The target was a DUF1330 domain-containing protein from Gammaproteobacteria.

Target sequence: MAGYVVIRIEASDPSQLTSYQAVAPSIVEKHQGKFLARGGEVNSLEGPNEARRIIIIEFPSLQAANDFYHSDDYTAARALRKDVAVAEIISVAGID

Starting binder sequence: SIPELERRAVRIQRRILRTARRLARERGKKPLPRVSDSEAPIAVARAFAAFEEDDDEESRRLRRAAKRYLQLLRRLRQLRAEAAAQ

Here is the predicted structure of the unmutated complex.
Amino acid sequence: MAGYVVIRIEASDPSQLTSYQAVAPSIVEKHQGKFLARGGEVNSLEGPNEARRIIIIEFPSLQAANDFYHSDDYTAARALRKDVAVAEIISVAGID
Amino acid sequence: SIPELERRAVRIQRRILRTARRLARERGKKPLPRVSDSEAPIAVARAFAAFEEDDDEESRRLRRAAKRYLQLLRRLRQLRAEAAAQ
Repeated sequence: MAGYVVIRIEASDPSQLTSYQAVAPSIVEKHQGKFLARGGEVNSLEGPNEARRIIIIEFPSLQAANDFYHSDDYTAARALRKDVAVAEIISVAGID
Repeated sequence: SIPELERRAVRIQRRILRTARRLARERGKKPLPRVSDSEAPIAVARAFAAFEEDDDEESRRLRRAAKRYLQLLRRLRQLRAEAAAQ
């Protein structure tokens, strides 16, 4: 069963995310992840307006998704954005 | 040119990582291992994080250089992608 990481992230100055965005894909790939959505157009179809960037990453399992988030590599990447962005991140089990 | 920018990026990341390894040793931090050039982006992110809480001027310069390198790397990937599409 796949696992998913869903990220909602915003920065007052999006150019300050460039360094984080430069390294994050390498870490995702190292942990066998695949981007399903990466900051594409968002349409708020029901409920409160969503204006943040949305990233969805598929992993081979929920455990792999959690291992990615807690890895030393991603912890280092998080340092690049922690003072310039606000992120809400969850992992969720898939059905297949 | 793209090859010239690639050579510059390699020189920059090597300097960043050499400095980070030296500072880590001098300050008794966890050693930062040598890595191949292909592993440099993650290693530079780790160097940034290792000195995140250090307030001295040299640490601030290292962190700024690390961010600039990663920005350059993203630019290079964009340029390579554009060249490949032609």

All structures and effects on binding were computed rather than measured, each outcome reflecting how a structure prediction model judged the interface.

The first round put leucine in place of the binder's Lys67, and predicted affinity decreased relative to the starting design, which remained the reference (the best design so far). The lysine had lain against target Ser19 and Leu80 and hydrogen-bonded to the Leu80 backbone. Leucine made only a backbone hydrogen bond with Ser19, suggesting that lysine's reach and polar tip were useful here.

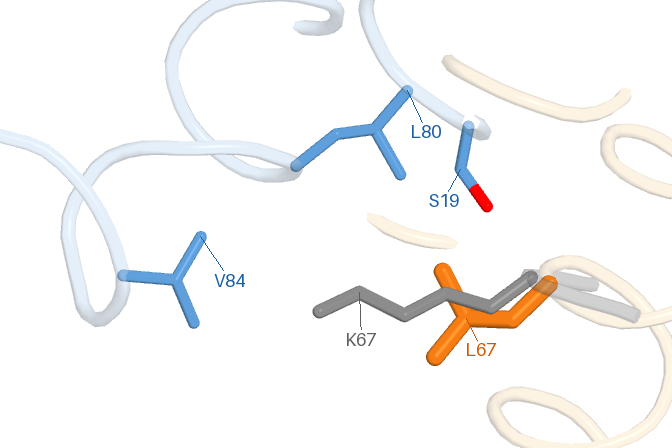
Leucine (orange) in place of binder Lys67 (gray), with target Ser19, Leu80 and Val84 in blue. The close-ups each come from a single predicted structure, whose polar contacts are dashed; a bond that most other predictions lack is treated as absent in the text.

With phenylalanine in place of Leu70, the binder was less likely to bind, by the model. The ring kept leucine's contacts with target Ser19, Ala22 and Leu80 and added Val23, but its neighbors rearranged. Binder Ala45 moved from target Val23 to Ala76, while binder Lys67 and Arg74 lost their packing against Leu80 and Gln21, respectively. The larger side chain probably crowded the site, at a cost that a new salt bridge between binder Lys30 and target Asp72 did not repay.

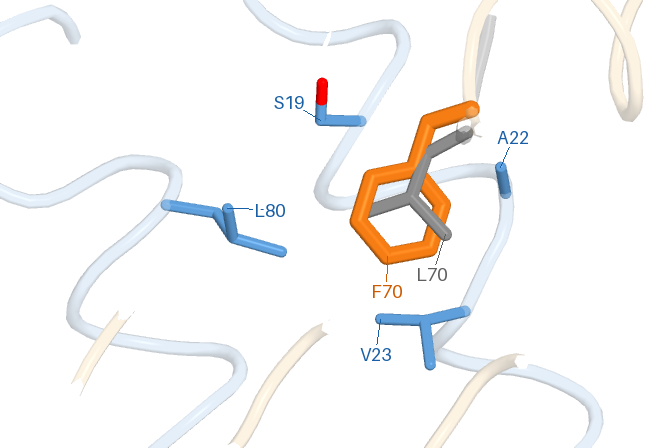
Phenylalanine in place of binder Leu70, with target Ser19, Ala22, Val23 and Leu80.

Asparagine in place of Phe48 was predicted to destabilize the complex. The phenyl ring had covered target Ala79 and Leu80, whereas asparagine reached only Leu80, and binder Ile42 also parted from target Ser26. A small polar amide seemed a poor match for this nonpolar stretch of helix.

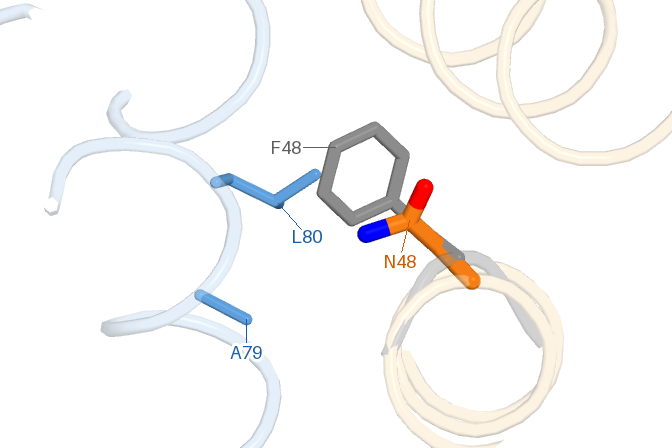
Asparagine in place of binder Phe48, beside target Ala79 and Leu80.

In the fourth round, asparagine in place of Arg46 brought a predicted loss. Arginine's salt bridge with target Asp73 became a hydrogen bond to the same residue. Since the partner was retained, the likely cost lay in offering its carboxylate a shorter, uncharged group.

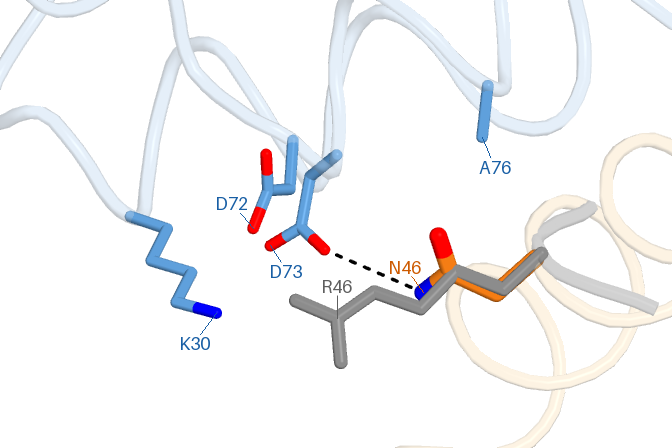
Asparagine in place of binder Arg46, with target Lys30, Asp72, Asp73 and Ala76.

Isoleucine in place of Arg46 was expected to reduce affinity sharply. It rested on target Ala76 and left Asp73 without the salt bridge, while binder Lys67 gained a backbone hydrogen bond with target Ser19. Unlike asparagine, isoleucine could offer the aspartate no polar partner at all, which may have contributed to the larger penalty.

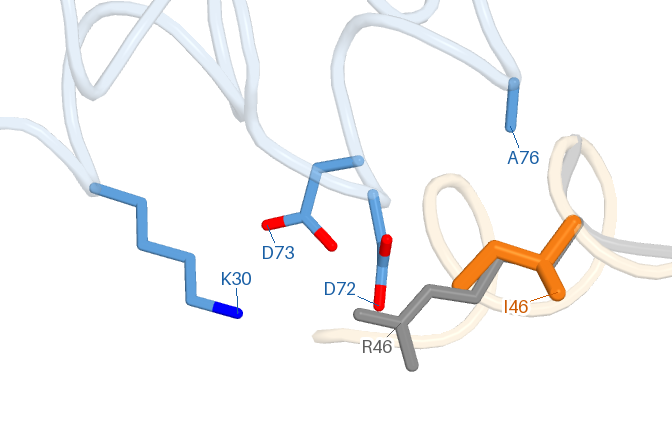
Isoleucine in place of binder Arg46, with target Lys30, Asp72, Asp73 and Ala76.

Valine in place of Leu70 produced a large predicted loss. Leucine had spanned target Ser19, Ala22 and Leu80, but the valine variant could not be placed reliably on the target, so its contacts were unknown. Taken with the phenylalanine result, this suggested a site particular about size and shape, with valine perhaps too short to fill it.

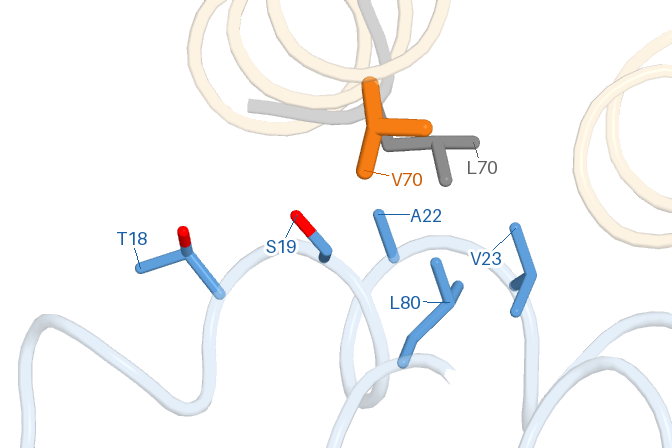
Valine in place of binder Leu70, with target Thr18, Ser19, Ala22, Val23 and Leu80.

The seventh round put glutamine in place of Arg77, and predicted affinity increased. Both residues hydrogen-bonded to the backbone of target Ala22, so that bond did not require a charge. Nearby, binder Leu73 came into contact with Ala22, and binder Arg74 lost a hydrogen bond to target Gln21. The smaller, neutral donor may have let the helix settle more snugly around Ala22. This variant became the reference.

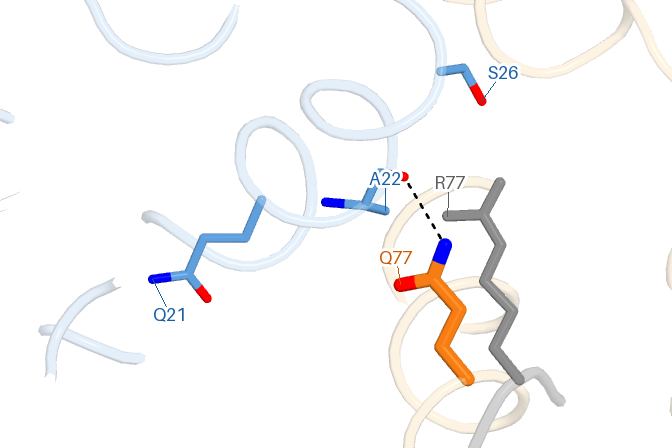
Glutamine in place of binder Arg77, near target Gln21, Ala22 and Ser26.

Serine in place of Gln71 left predicted affinity about the same. Packing against target Thr18 gave way to a hydrogen bond with that residue, apparently an even exchange for a threonine that offers both a methyl and a hydroxyl group. The reference kept Gln71.

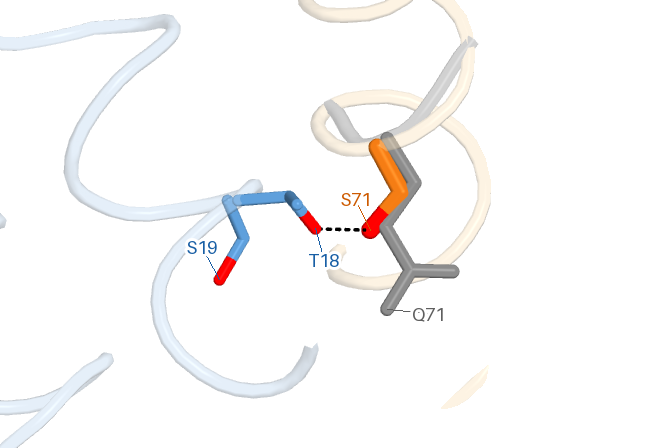
Serine in place of binder Gln71, beside target Thr18 and Ser19.

With histidine in place of the binder's Lys30, binding was about as likely as before, by the model. Neither residue made a lasting contact with the target from this loop position, so there was presumably little to gain or lose. The replacement was not carried forward.

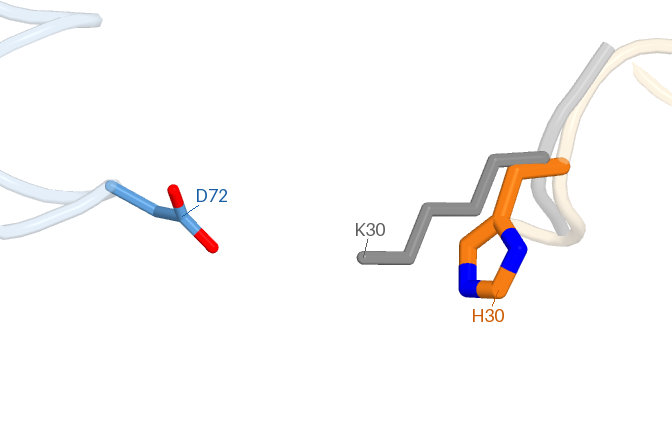
Histidine in place of binder Lys30, with target Asp72.

Tyrosine in place of Arg74, in the tenth round, was predicted to stabilize the complex. Arginine had lain across target Thr18, Gln21 and Ala22, with its positive charge close to that of target Arg38. Tyrosine covered the same three residues with a neutral ring, so relief of repulsion without loss of packing was a plausible explanation. Tyr74 joined Gln77 in the reference.

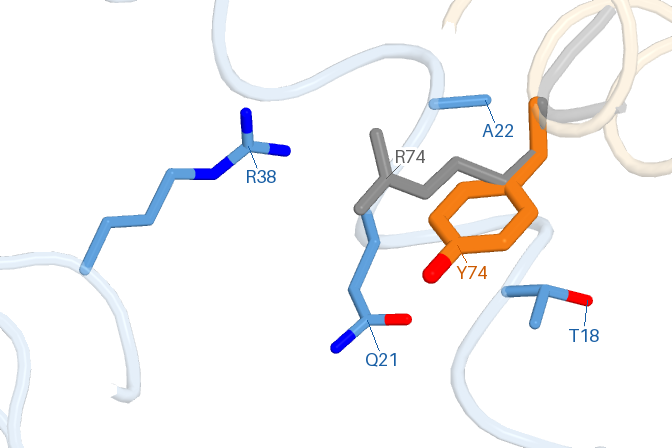
Tyrosine in place of binder Arg74, with target Thr18, Gln21, Ala22 and Arg38.

Threonine in place of Gln77 made no appreciable difference to predicted affinity. The shorter residue lost the hydrogen bond to the backbone of target Ala22 and found no consistent partner, while binder Leu73 and Tyr74 also drew away from Ala22. The contacts did not explain why these losses were tolerated. Gln77 stayed.

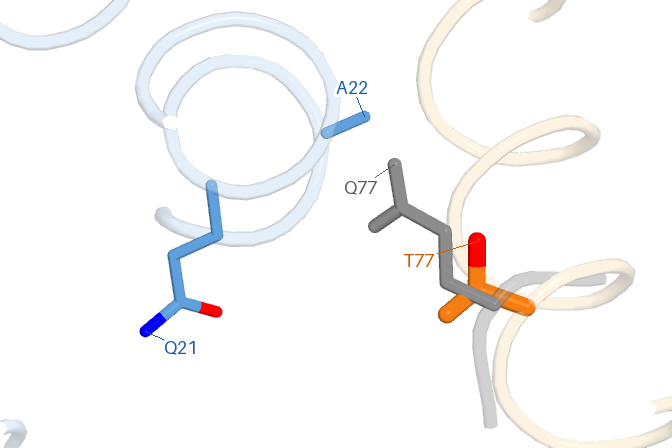
Threonine in place of binder Gln77, with target Gln21 and Ala22.

Lysine in place of Gln71 was expected neither to enhance nor to reduce affinity. In the current reference, glutamine rested against target Ser19, whereas lysine only grazed Ser15, Thr18 and Ser19. Together with the serine result, this suggested that the position contributed little, and the glutamine was again retained.

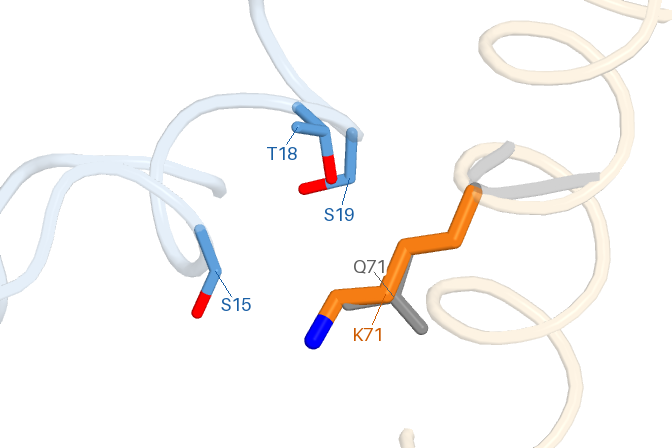
Lysine in place of binder Gln71, near target Ser15, Thr18 and Ser19.

In the thirteenth round, asparagine in place of Ile42 left the predicted stability of the complex essentially unchanged. Isoleucine had touched target Ser26, Ile27 and Asp73, and asparagine kept only Asp73. Binder Arg46 also lost a salt bridge that it had made with target Asp72 in this reference. The contacts alone would have suggested a penalty and did not account for the result. Ile42 remained.

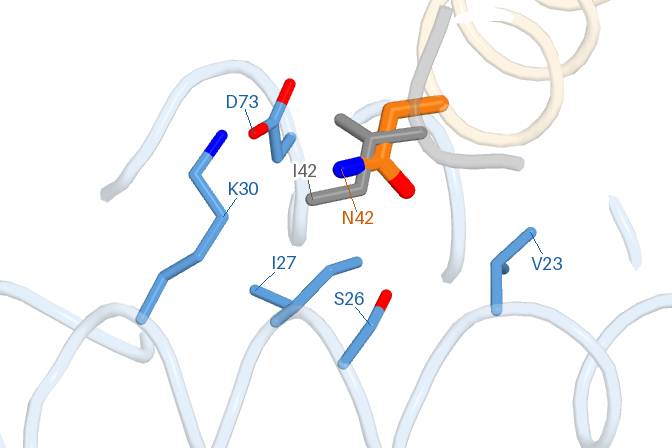
Asparagine in place of binder Ile42, with target Val23, Ser26, Ile27, Lys30 and Asp73.

Valine in place of the binder's Leu73 gave a predicted gain. Both side chains sat against target Ala22, and the only other change was that binder Ile42 lost touch with target Ser26. A more compact residue may have fitted better where the helices met, although the contacts offered no clear cause. Val73 was carried into the reference alongside Tyr74 and Gln77.

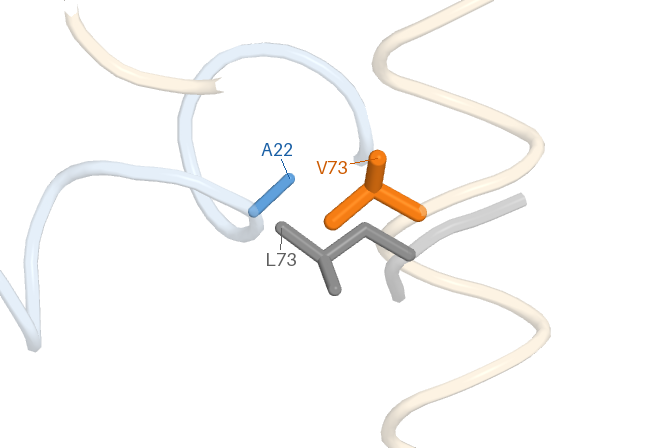
Valine in place of binder Leu73, beside target Ala22.

With leucine in place of Arg46, predicted affinity decreased. Arginine had paired with target Asp73 while leaning on Ala76. Leucine touched Asp72 and Ala76, and binder Ile42 gained contact with target Val23, but the salt bridge was gone. Every uncharged residue tried here had fared worse than arginine, pointing to the charge pair as the feature that extra packing could not replace.

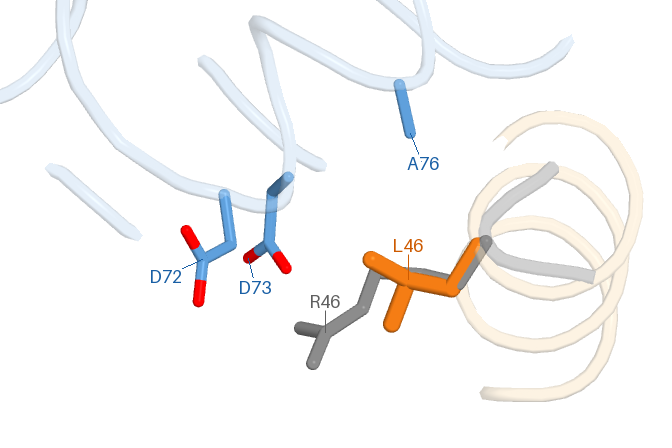
Leucine in place of binder Arg46, with target Asp72, Asp73 and Ala76.

Phenylalanine in place of Ile42 brought no clear predicted gain or loss. Where isoleucine met target Ile27 and Asp73, the ring spread over target Val23, Ser26, Ile27 and Lys30. Binder Glu39 also formed a salt bridge with target Lys30, and binder Leu70 regained contact with target Ala22. Enlarging this part of the interface thus seemed to matter as little as shrinking it had, and the reference was unchanged.

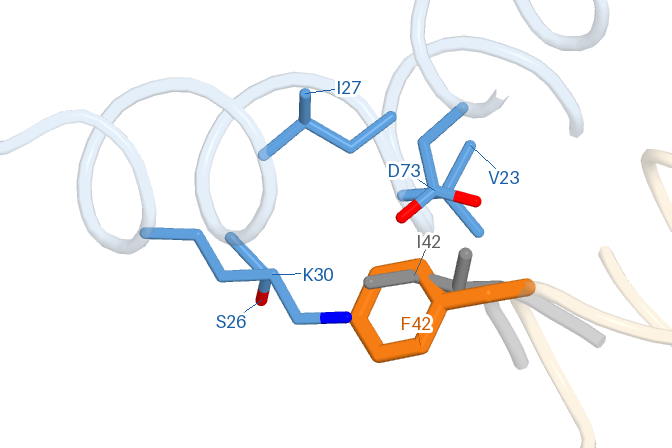
Phenylalanine in place of binder Ile42, with target Val23, Ser26, Ile27, Lys30 and Asp73.

Valine in place of Phe48 made the design much less likely to bind, by the model. The ring's packing against target Ala79 and Leu80 dwindled to a glancing contact with Leu80, and binder Lys67 lost both its packing and its hydrogen bond to that leucine. Since polar asparagine and nonpolar valine had both fallen short, the position appeared to need bulk and reach, with hydrophobicity alone insufficient. Phe48 was kept.

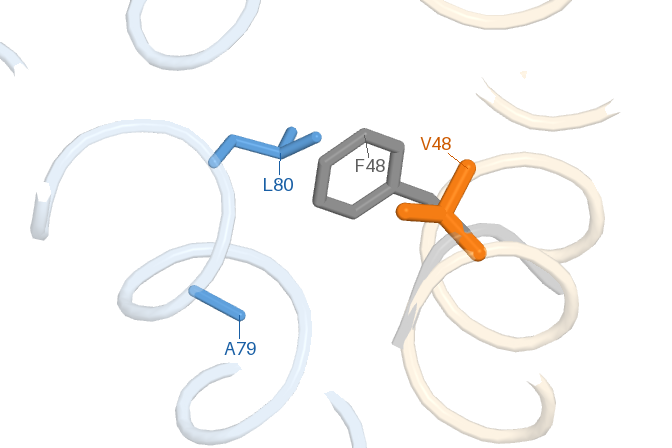
Valine in place of binder Phe48, beside target Ala79 and Leu80.

The best design overall was the reference from the fourteenth round, with valine in place of Leu73, tyrosine in place of Arg74 and glutamine in place of Arg77. Its predicted affinity was far higher than that of the starting design, and its interface was modelled with confidence.

Final binder sequence: SIPELERRAVRIQRRILRTARRLARERGKKPLPRVSDSEAPIAVARAFAAFEEDDDEESRRLRRAAKRYLQLVYRLQQLRAEAAAQ

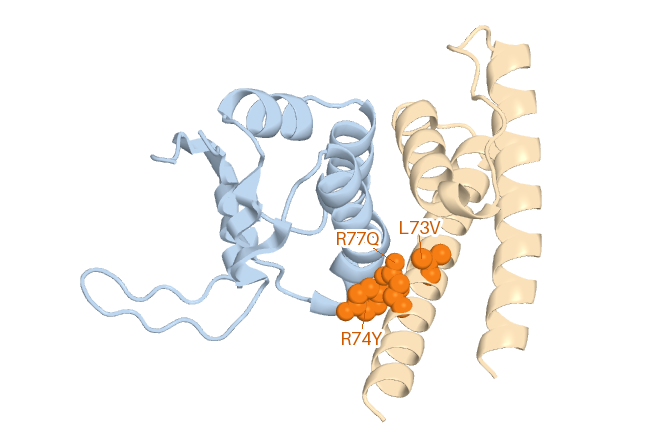
The whole final complex, with the target in pale blue, the binder in pale orange and the side chains that differ from the start as orange spheres.

For this target, the predictions favored a binder that surrounded target Leu80 from its second and third helices. That meant a large aromatic ring at binder position 48, lying over Ala79 and Leu80, a long hydrogen-bond donor such as lysine at 67, and leucine at 70. They also favored arginine at 46, paired with target Asp73. Small side chains at 48, leucine at 67, a larger or smaller residue at 70 and loss of the charge at 46 were the changes to avoid. Binder Ala49 against target Ala76, and the salt bridges from binder Glu52 and Glu53 to target Lys82, were present in both the starting and final designs, but their importance was not tested.

Around target Thr18, Gln21 and Ala22, the predictions preferred uncharged side chains: a compact valine at binder position 73, a tyrosine at 74 that kept positive charge away from target Arg38, and glutamine or threonine at 77. Binder positions 30, 42 and 71 tolerated every replacement tried, and additional contacts did not by themselves raise predicted affinity.